The target was an addiction module component from Nonlabens, possibly a single domain of the full protein. Its binding site combined helical surfaces, where hydrophobic side chains lay among charged ones, with neighbouring loops and a tail rich in proline and basic residues.

Target sequence: MKKEASIIIHQLRTAVHPEKKLMEIWRELELYEDDEKEETLADLDTKRQEFMAQGDEEFGNMLEKIITDIRIGIKPPQPKNVPKRF

The starting binder was a nanobody of 125 residues: EVQLVESGGGLVQPGGSLRLSCAASGFTFMLSSMSWVRQAPGKGLEWIGRIGLFNYTDYNPSLKSLVTISRDNSKNTLYLQMNSLRAEDTATYYCAKNKSDYGFYSDDIDDLDYWGQGTTVTVSS

Predicted structure:
Amino acid sequence: MKKEASIIIHQLRTAVHPEKKLMEIWRELELYEDDEKEETLADLDTKRQEFMAQGDEEFGNMLEKIITDIRIGIKPPQPKNVPKRF
Amino acid sequence: EVQLVESGGGLVQPGGSLRLSCAASGFTFMLSSMSWVRQAPGKGLEWIGRIGLFNYTDYNPSLKSLVTISRDNSKNTLYLQMNSLRAEDTATYYCAKNKSDYGFYSDDIDDLDYWGQGTTVTVSS
């Protein structure tokens, strides 16, 4: 089911572990139909522009990177238990 | 041109604390994942931890009580705070840039494509 951009933004800004939350959301987005995914990305880009205009450039720049990476076909990393290397 | 320059190493007494810095340039620092790695004399590389988007951190479990990784995106500077230092923490400490910006589960040394020259920490009486 398509998640609203405002809910995505709220979840990212309030998460205890926002990078982990982002990966969960991204994996969900990759399950959308192509038109629903693009609609969600366009709505997120509108929110990005609002953040840039309000002077929240750090969050706006992070959204820009995420939207761009998804649009060019970069895949979300998969969660795994990876042992430390020494 | 990616450049990473560590500083802040030196001699410290056991039980002491030290903060290392890594000055970064040549890439979009705030959007990148960065790691700290150390190498004790005559030993292999040991991954310490990573900081990524939103300043999320992930640590080597054996070191997590001794270290804190942070960064100041306005200064393009990565930090490693070390506390309660022991002789076994004597090492050369490197900062490195991860290839993967989103790999918060990855502690793979092979994911580190740019490295600083290192700064040496000696813990001795």
């Amino acid at each position: 089911m398509k998640k609203e951009a405002s809910i995505i933004i709220h979840q990212l800004r309030t998460a205890v572990h926002p990078e982990k939350k982002l990966m969960e959301i991204w994996r969900e987005l990759e399950l959308y139909e192509d038109d629903e995914k693009e609609e969600t990305l366009a709505d997120l880009d509108t929110k990005r522009q609002e953040f840039m205009a309000q002077g929240d450039e750090e969050f706006g720049n992070m959204l820009e990177k995420i939207i761009t990476d998804i649009r060019i076909g970069i895949k979300p990393p998969q969660p795994k238990n990876v042992p430390k290397r020494f | 041109e990616v450049q990473l320059v560590e500083s802040g190493g030196g001699l410290v007494q056991p039980g002491g604390s030290l903060r290392l810095s890594c000055a970064a340039s040549g890439f979009t620092f705030m959007l990148s994942s960065m790691s700290w790695v150390r190498q004790a004399p005559g030993k292999g590389l040991e991954w310490i931890g990573r900081i990524g988007l939103f300043n999320y951190t992930d640590y080597n479990p054996s070191l997590k009580s001794l270290v804190t990784i942070s960064r100041d995106n306005s200064k393009n500077t990565l930090y490693l705070q070390m506390n309660s230092l022991r002789a076994e923490d004597t090492a050369t400490y490197y900062c490195a840039k991860n290839k993967s910006d989103y790999g918060f589960y990855s502690d793979d040394i092979d994911d580190l494509d740019y490295w600083g020259q290192g700064t040496t920490v000696t813990v001795s009486s």

Residues are numbered sequentially along each chain, without an antibody numbering scheme. All structures and outcomes described here were computed, and none was confirmed by experiment.

In the starting model, the binder's CDR1 residues M30 and L31 rested on the target helix bearing E58, N61, M62 and K65. In CDR2, F54 lay against the target's P18, F59 and M62. CDR3 placed Y102 among the target's L22, M23, W26 and I66, and reached the tail through D107 and D108.

The first design combined Y56L+D107E+D110Y. Binder Y56 in CDR2 had leaned on the target's H17, while in CDR3 D107 had touched K84 and D110 had only grazed R85. Predicted binding was reduced, and the starting sequence was kept. The binder could not be placed reliably, so there were no new contacts to interpret, and the loss could not be assigned to any one replacement.

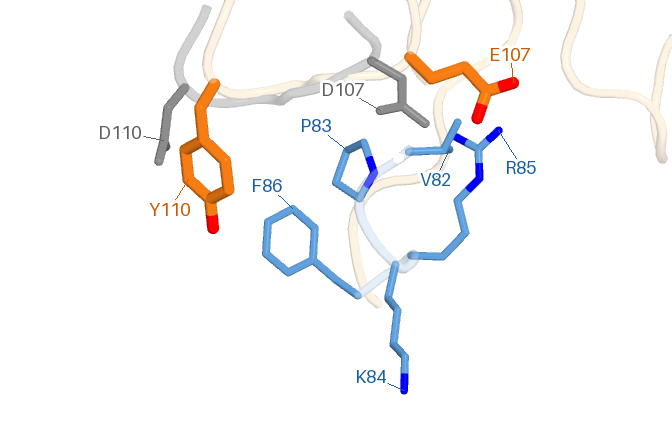
D107E and D110Y near target K84, R85 and F86, with old side chains in gray, new ones in orange and target residues in blue. In every panel, a dashed line is a polar contact in that particular model; the discussion ignores those that don't recur across predictions.

The next design reversed a charge in CDR3 with D101R. The aspartate had lain against the target's K65 and formed a salt bridge with it. Predicted binding was essentially unchanged, and the replacement was not kept. The arginine bridged to the target's D69 but also brought its positive charge close to K65, which lost its contact with binder Y102. Trading one salt bridge for another probably left little net gain.

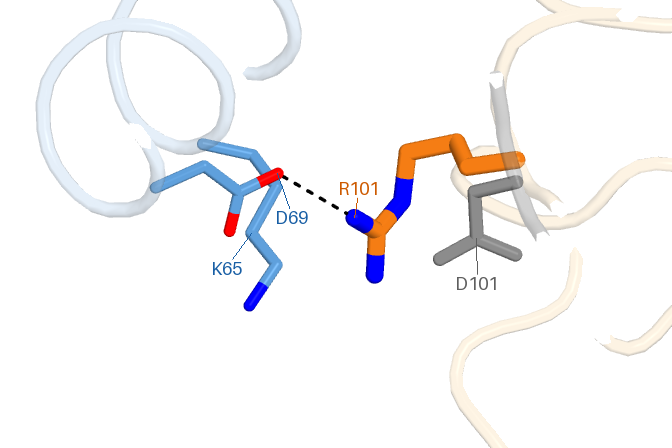
D101R beside target K65 and D69.

That replacement returned in S100D+D101R+Y102W, all within CDR3. S100 had lacked a regular partner, and D101 had paired with the target's K65. Y102 had touched the target's L22, M23, W26, K65 and I66 while hydrogen bonding to D69. Predicted binding improved, making this the best design so far.

W102 kept the bond to D69 and most of the same neighbours, giving up M23 and reaching M62 and P77. R101 bridged to D69, touched I74 and made a backbone hydrogen bond with K65, while D100 found no lasting partner. The larger indole ring may have filled the hydrophobic patch more fully, but neither Y102W nor S100D was tried alone, so the credit belonged to the combination.

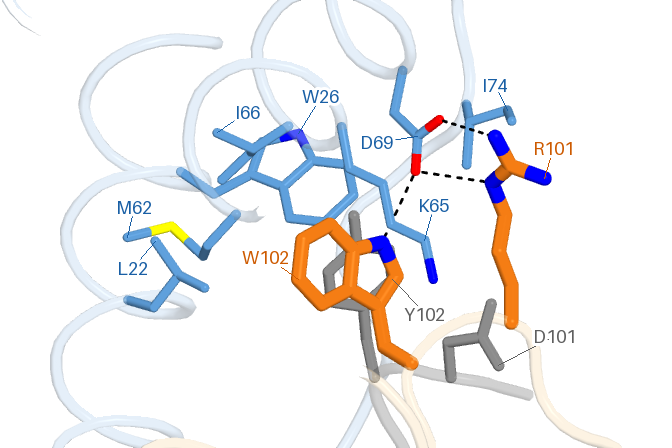
Y102W and D101R among target L22, W26, M62, K65, I66, D69 and I74.

On this new background, F54R changed a CDR2 ring that had nestled against the target's P18, E58, F59 and M62, with a backbone hydrogen bond to E58. Predicted binding was greatly reduced, and F54 stayed. No dependable arrangement of the complex emerged. Although E58 offered an opposite charge, the other neighbours were nonpolar and probably suited a phenyl ring much better than a charged group that is costly to remove from water.

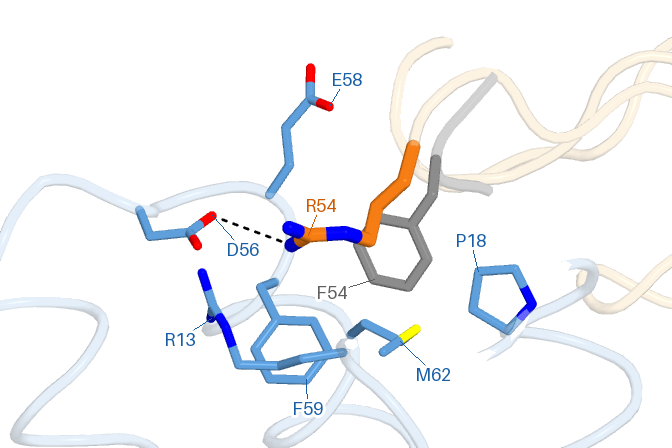
F54R with target P18, E58, F59 and M62.

N98S shortened a CDR3 residue that had made no consistent contact with the target. The result was improved predicted binding, and the replacement was carried forward. The serine did not engage the target either, but binder Y105 gained a contact with the target's P77. A smaller side chain may have let the loop settle differently, though the direct contacts did not explain the gain.

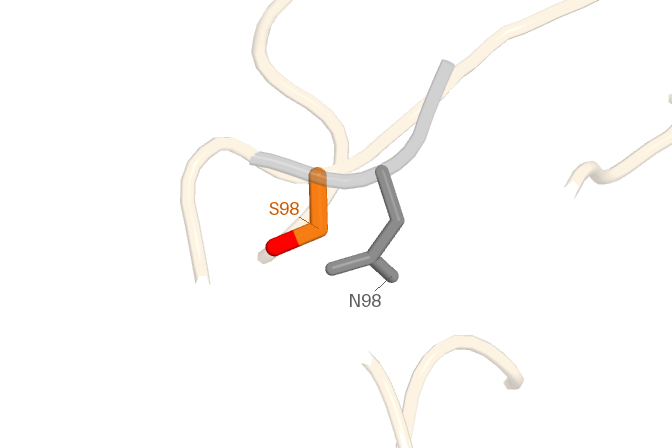
N98S, with no target residue close enough to be drawn.

D110E lengthened an acidic CDR3 side chain that had no stable partner in the best design so far. Predicted binding improved, and E110 was retained. The glutamate formed a salt bridge with the target's R85, and elsewhere binder Y56 gained a hydrogen bond to H17. Glutamate carries the same charge as aspartate on a chain one methylene longer, which probably supplied the reach needed to meet the arginine.

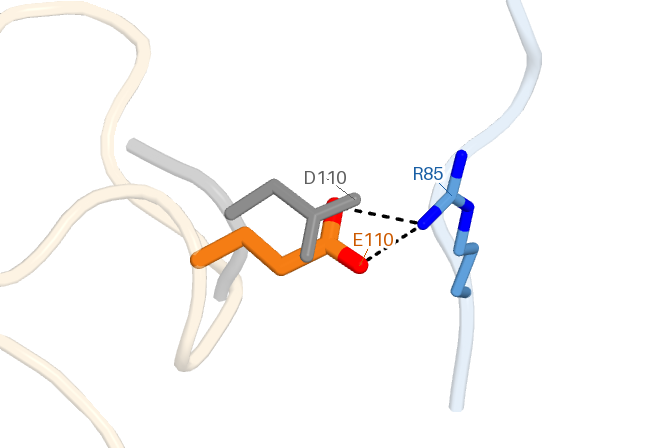
D110E beside target R85.

With R101V, a short branched side chain took the place of the arginine that had bridged to the target's D69 and lain along K65 and I74. This sharply reduced predicted binding, and the design was dropped. The model gave no trustworthy placement for it. Aspartate and arginine had performed alike here, each with an oppositely charged partner, so valine may have suffered from being unable to pair with either K65 or D69.

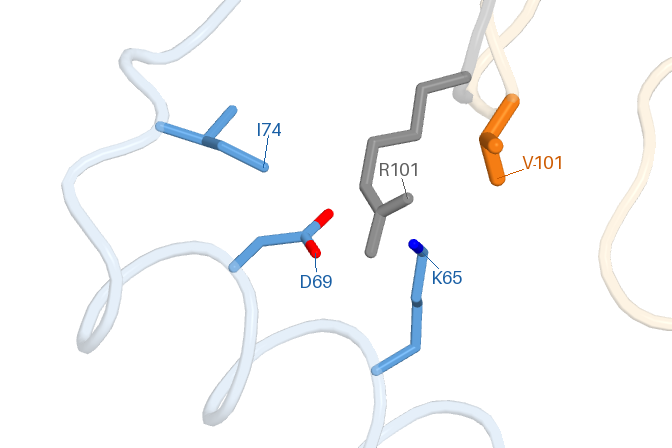
R101V near target K65, D69 and I74.

In CDR1, L31R replaced a leucine that had rested against the target's N61, M62 and K65. Predicted binding was much reduced, so the leucine remained. The binder's position became uncertain. A plausible reason was that leucine suited the methionine and the hydrocarbon stem of the lysine, whereas arginine brought a second positive charge next to K65.

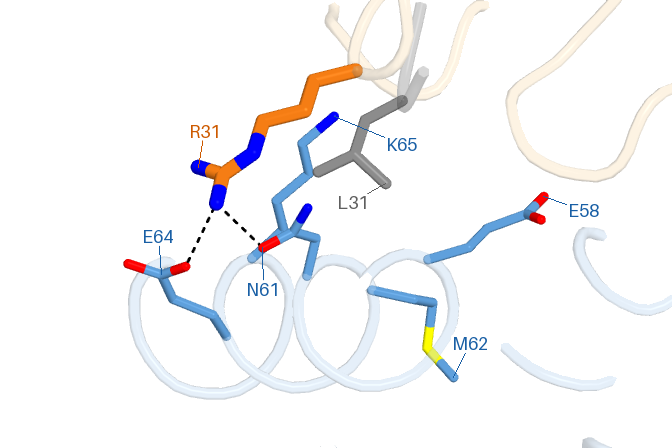
L31R beside target N61, M62 and K65.

The CDR2 replacement N55K put a lysine where asparagine had only brushed the target's E58. A large reduction in predicted binding followed, and it was discarded. The lysine did form a salt bridge with E58, but the surrounding contacts changed: binder L31 lost N61 and M62, and M30 lost E57. The new pair, even with some gains elsewhere, apparently did not make up for loosening CDR1 from the helix.

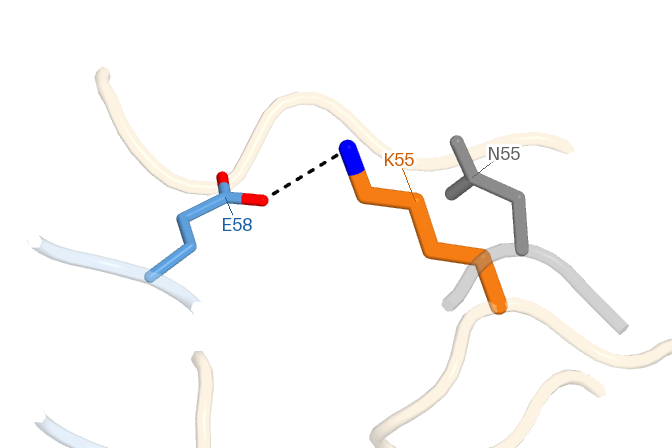
N55K next to target E58.

D108W exchanged a CDR3 aspartate, which had formed a salt bridge with the target's R85, for a bulky aromatic residue. Predicted binding was strongly reduced, and D108 was kept. The tryptophan spread over the target's K80, V82, P83 and K84, but the salt bridge was gone and binder M30 lost E57 and N61. Along this basic tail, matching the charge seemed to matter more than covering more surface.

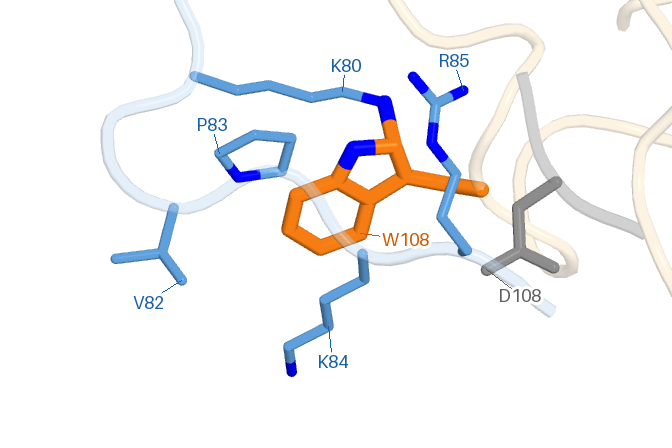
D108W along target K80, V82, P83, K84 and R85.

Nearby in CDR3, D111E extended an aspartate that had paired with the target's K80. The design showed greatly reduced predicted binding and was set aside. E111 held no lasting contact, and the binder's framework residues W47, N60 and P61 all lost the target's F86. The extra methylene that had helped at position 110 probably displaced a charge that was already well positioned here.

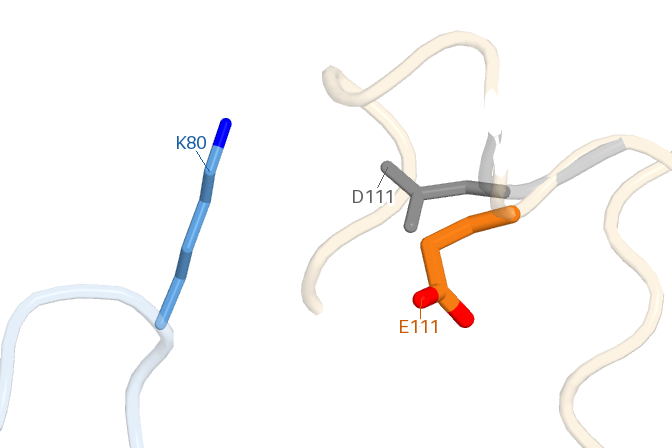
D111E near target K80.

L53D introduced an acid into CDR2, where leucine had touched the target's E19 and M62 and made a backbone hydrogen bond with E19. Predicted binding was severely reduced, leaving the best design so far in place. The complex could not be modelled with confidence. Aspartate would be expected both to repel E19 and to give up the nonpolar contact with M62.

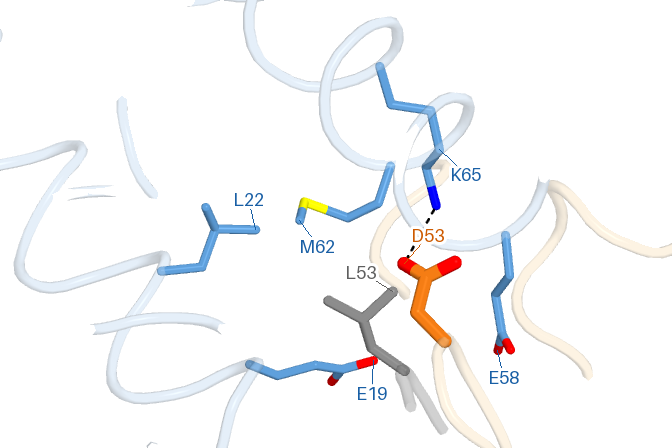
L53D among target E19, L22 and M62.

W102E replaced the CDR3 tryptophan that had sat among the target's L22, W26, M62, K65, I66 and P77 and hydrogen bonded to D69. Predicted binding was reduced by a wide margin, and W102 stayed. The glutamate found no steady partner, and the binder shifted on the target, losing CDR1 and framework contacts while other CDR3 residues made new ones. Tyrosine and tryptophan had both offered an aromatic face and a hydrogen bond donor, and the lack of these likely explained the loss.

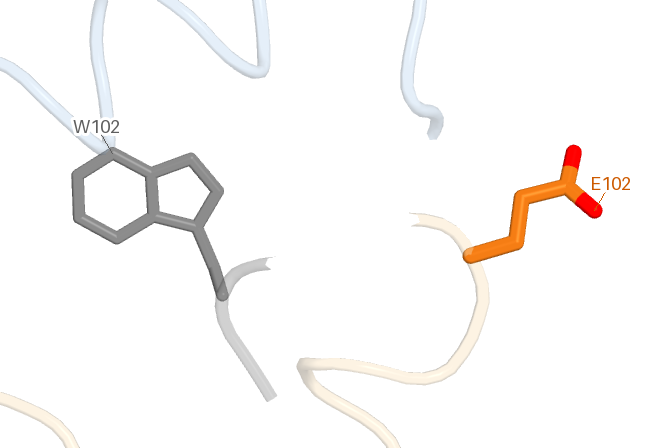
W102E, with the old binder laid onto the new pose and no target residue close enough to be drawn.

D107E was then tried alone. In the best design so far, this CDR3 aspartate had bridged to the target's K80 and touched K84. The replacement greatly reduced predicted binding and was not adopted. Glutamate still touched K84 but lost the bridge, and the hydrogen bond between binder Y56 and target H17 also disappeared. As at position 111, the shorter acid appeared to fit K80 better.

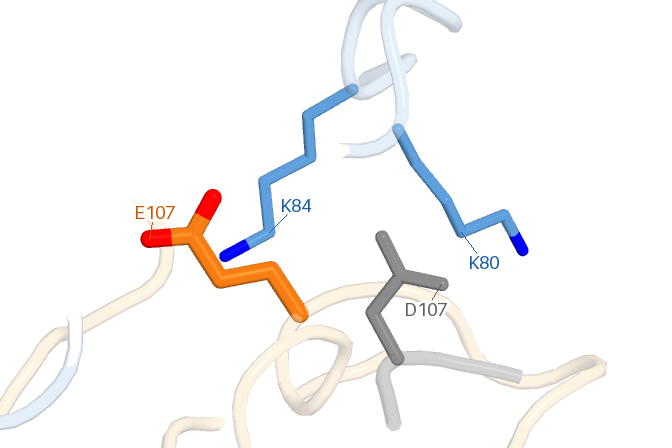
D107E with target K80 and K84.

Y56T removed the CDR2 ring that had lain against the target's H17 and hydrogen bonded to it. Predicted binding was heavily reduced, so the tyrosine was retained. Threonine only skimmed the target's V16 and P18, while binder R101 lost I74 and W102 lost P77. Threonine also has a hydroxyl, but it was probably too short to reach H17 as the tyrosine had.

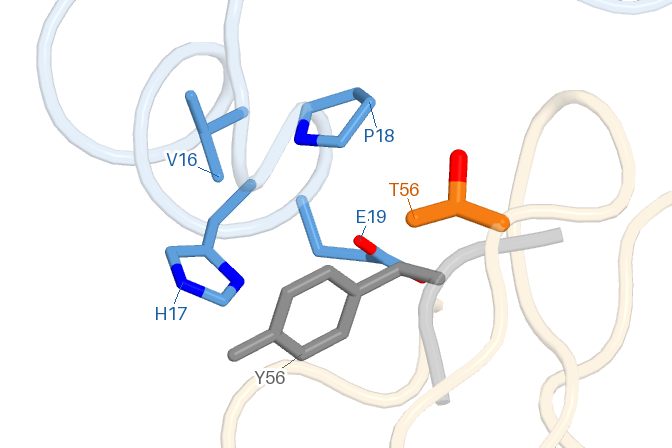
Y56T near target V16, H17 and P18.

Another design combined R50W+F54Y+R101K. In CDR2, R50 had formed a salt bridge with the target's E19, and F54 had contacted P18, E58, F59 and M62. In CDR3, R101 had engaged the target's K65, D69 and I74. Together the replacements greatly reduced predicted binding, and none was kept. No reliable binding geometry was found. Losing the E19 pair, adding a hydroxyl in a nonpolar spot and shortening the reach toward D69 could each have contributed, but their effects could not be separated.

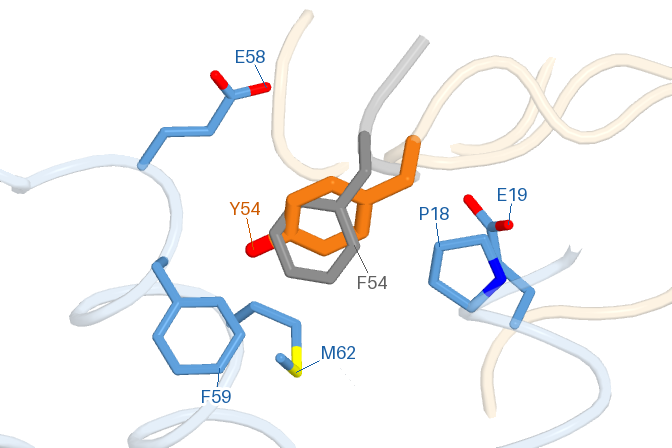
F54Y among target P18, E19, E58, F59 and M62.

G52A added a methyl group to a CDR2 glycine that had made only glancing contact with the target's E19. Predicted binding was reduced, and the glycine remained. Alanine pressed against E19, but its binder neighbour L53 lost both its packing and its backbone hydrogen bond with that residue. Glycine probably left the room that the loop needed to approach closely.

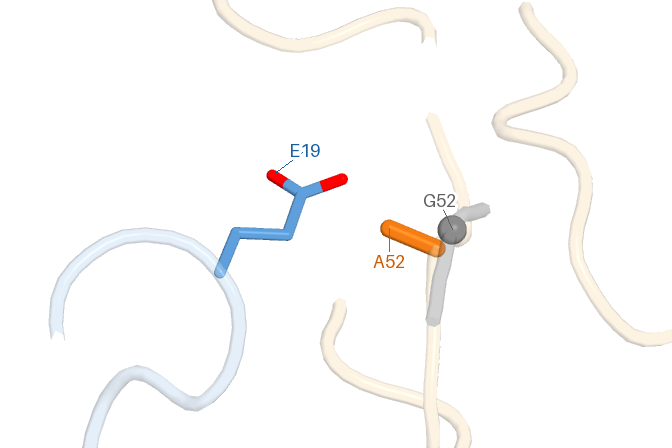
G52A beside target E19.

The best design overall was the one reached with D110E, carrying N98S+S100D+D101R+Y102W+D110E. Its predicted binding was greatly improved over the start, and its interface was modelled with confidence.

Final sequence: EVQLVESGGGLVQPGGSLRLSCAASGFTFMLSSMSWVRQAPGKGLEWIGRIGLFNYTDYNPSLKSLVTISRDNSKNTLYLQMNSLRAEDTATYYCAKSKDRWGFYSDDIEDLDYWGQGTTVTVSS

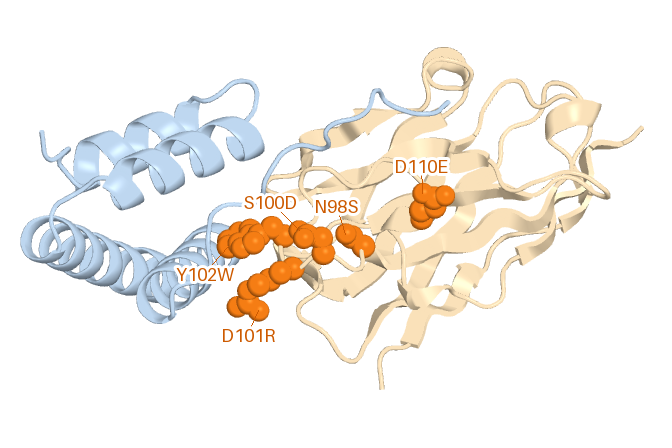
The whole final complex, with the target in pale blue, the binder in pale orange and the side chains that differ from the start as orange spheres.

Against this target, the predictions favored a hydrophobic centre on the helices. That meant an aromatic residue at binder position 102 able to donate a hydrogen bond to the target's D69, phenylalanine at 54, and leucines at 31 and 53 around the target's M62. At the rim, they favored tyrosine at binder position 56 against H17 and a side chain at 101 able to form a salt bridge, which was arginine in the best design. Small residues were preferred at two supporting positions, glycine at 52 and serine at 98.

Along the target's basic tail, the predictions favored acids of particular lengths: aspartate at binder positions 107 and 111 for K80, and aspartate at 108 with glutamate at 110 for R85. They disfavored putting charges into the hydrophobic centre, trimming the side chains at 56 and 101, lengthening the acids already paired with K80, and gaining a local contact at the expense of CDR1's hold on the helix.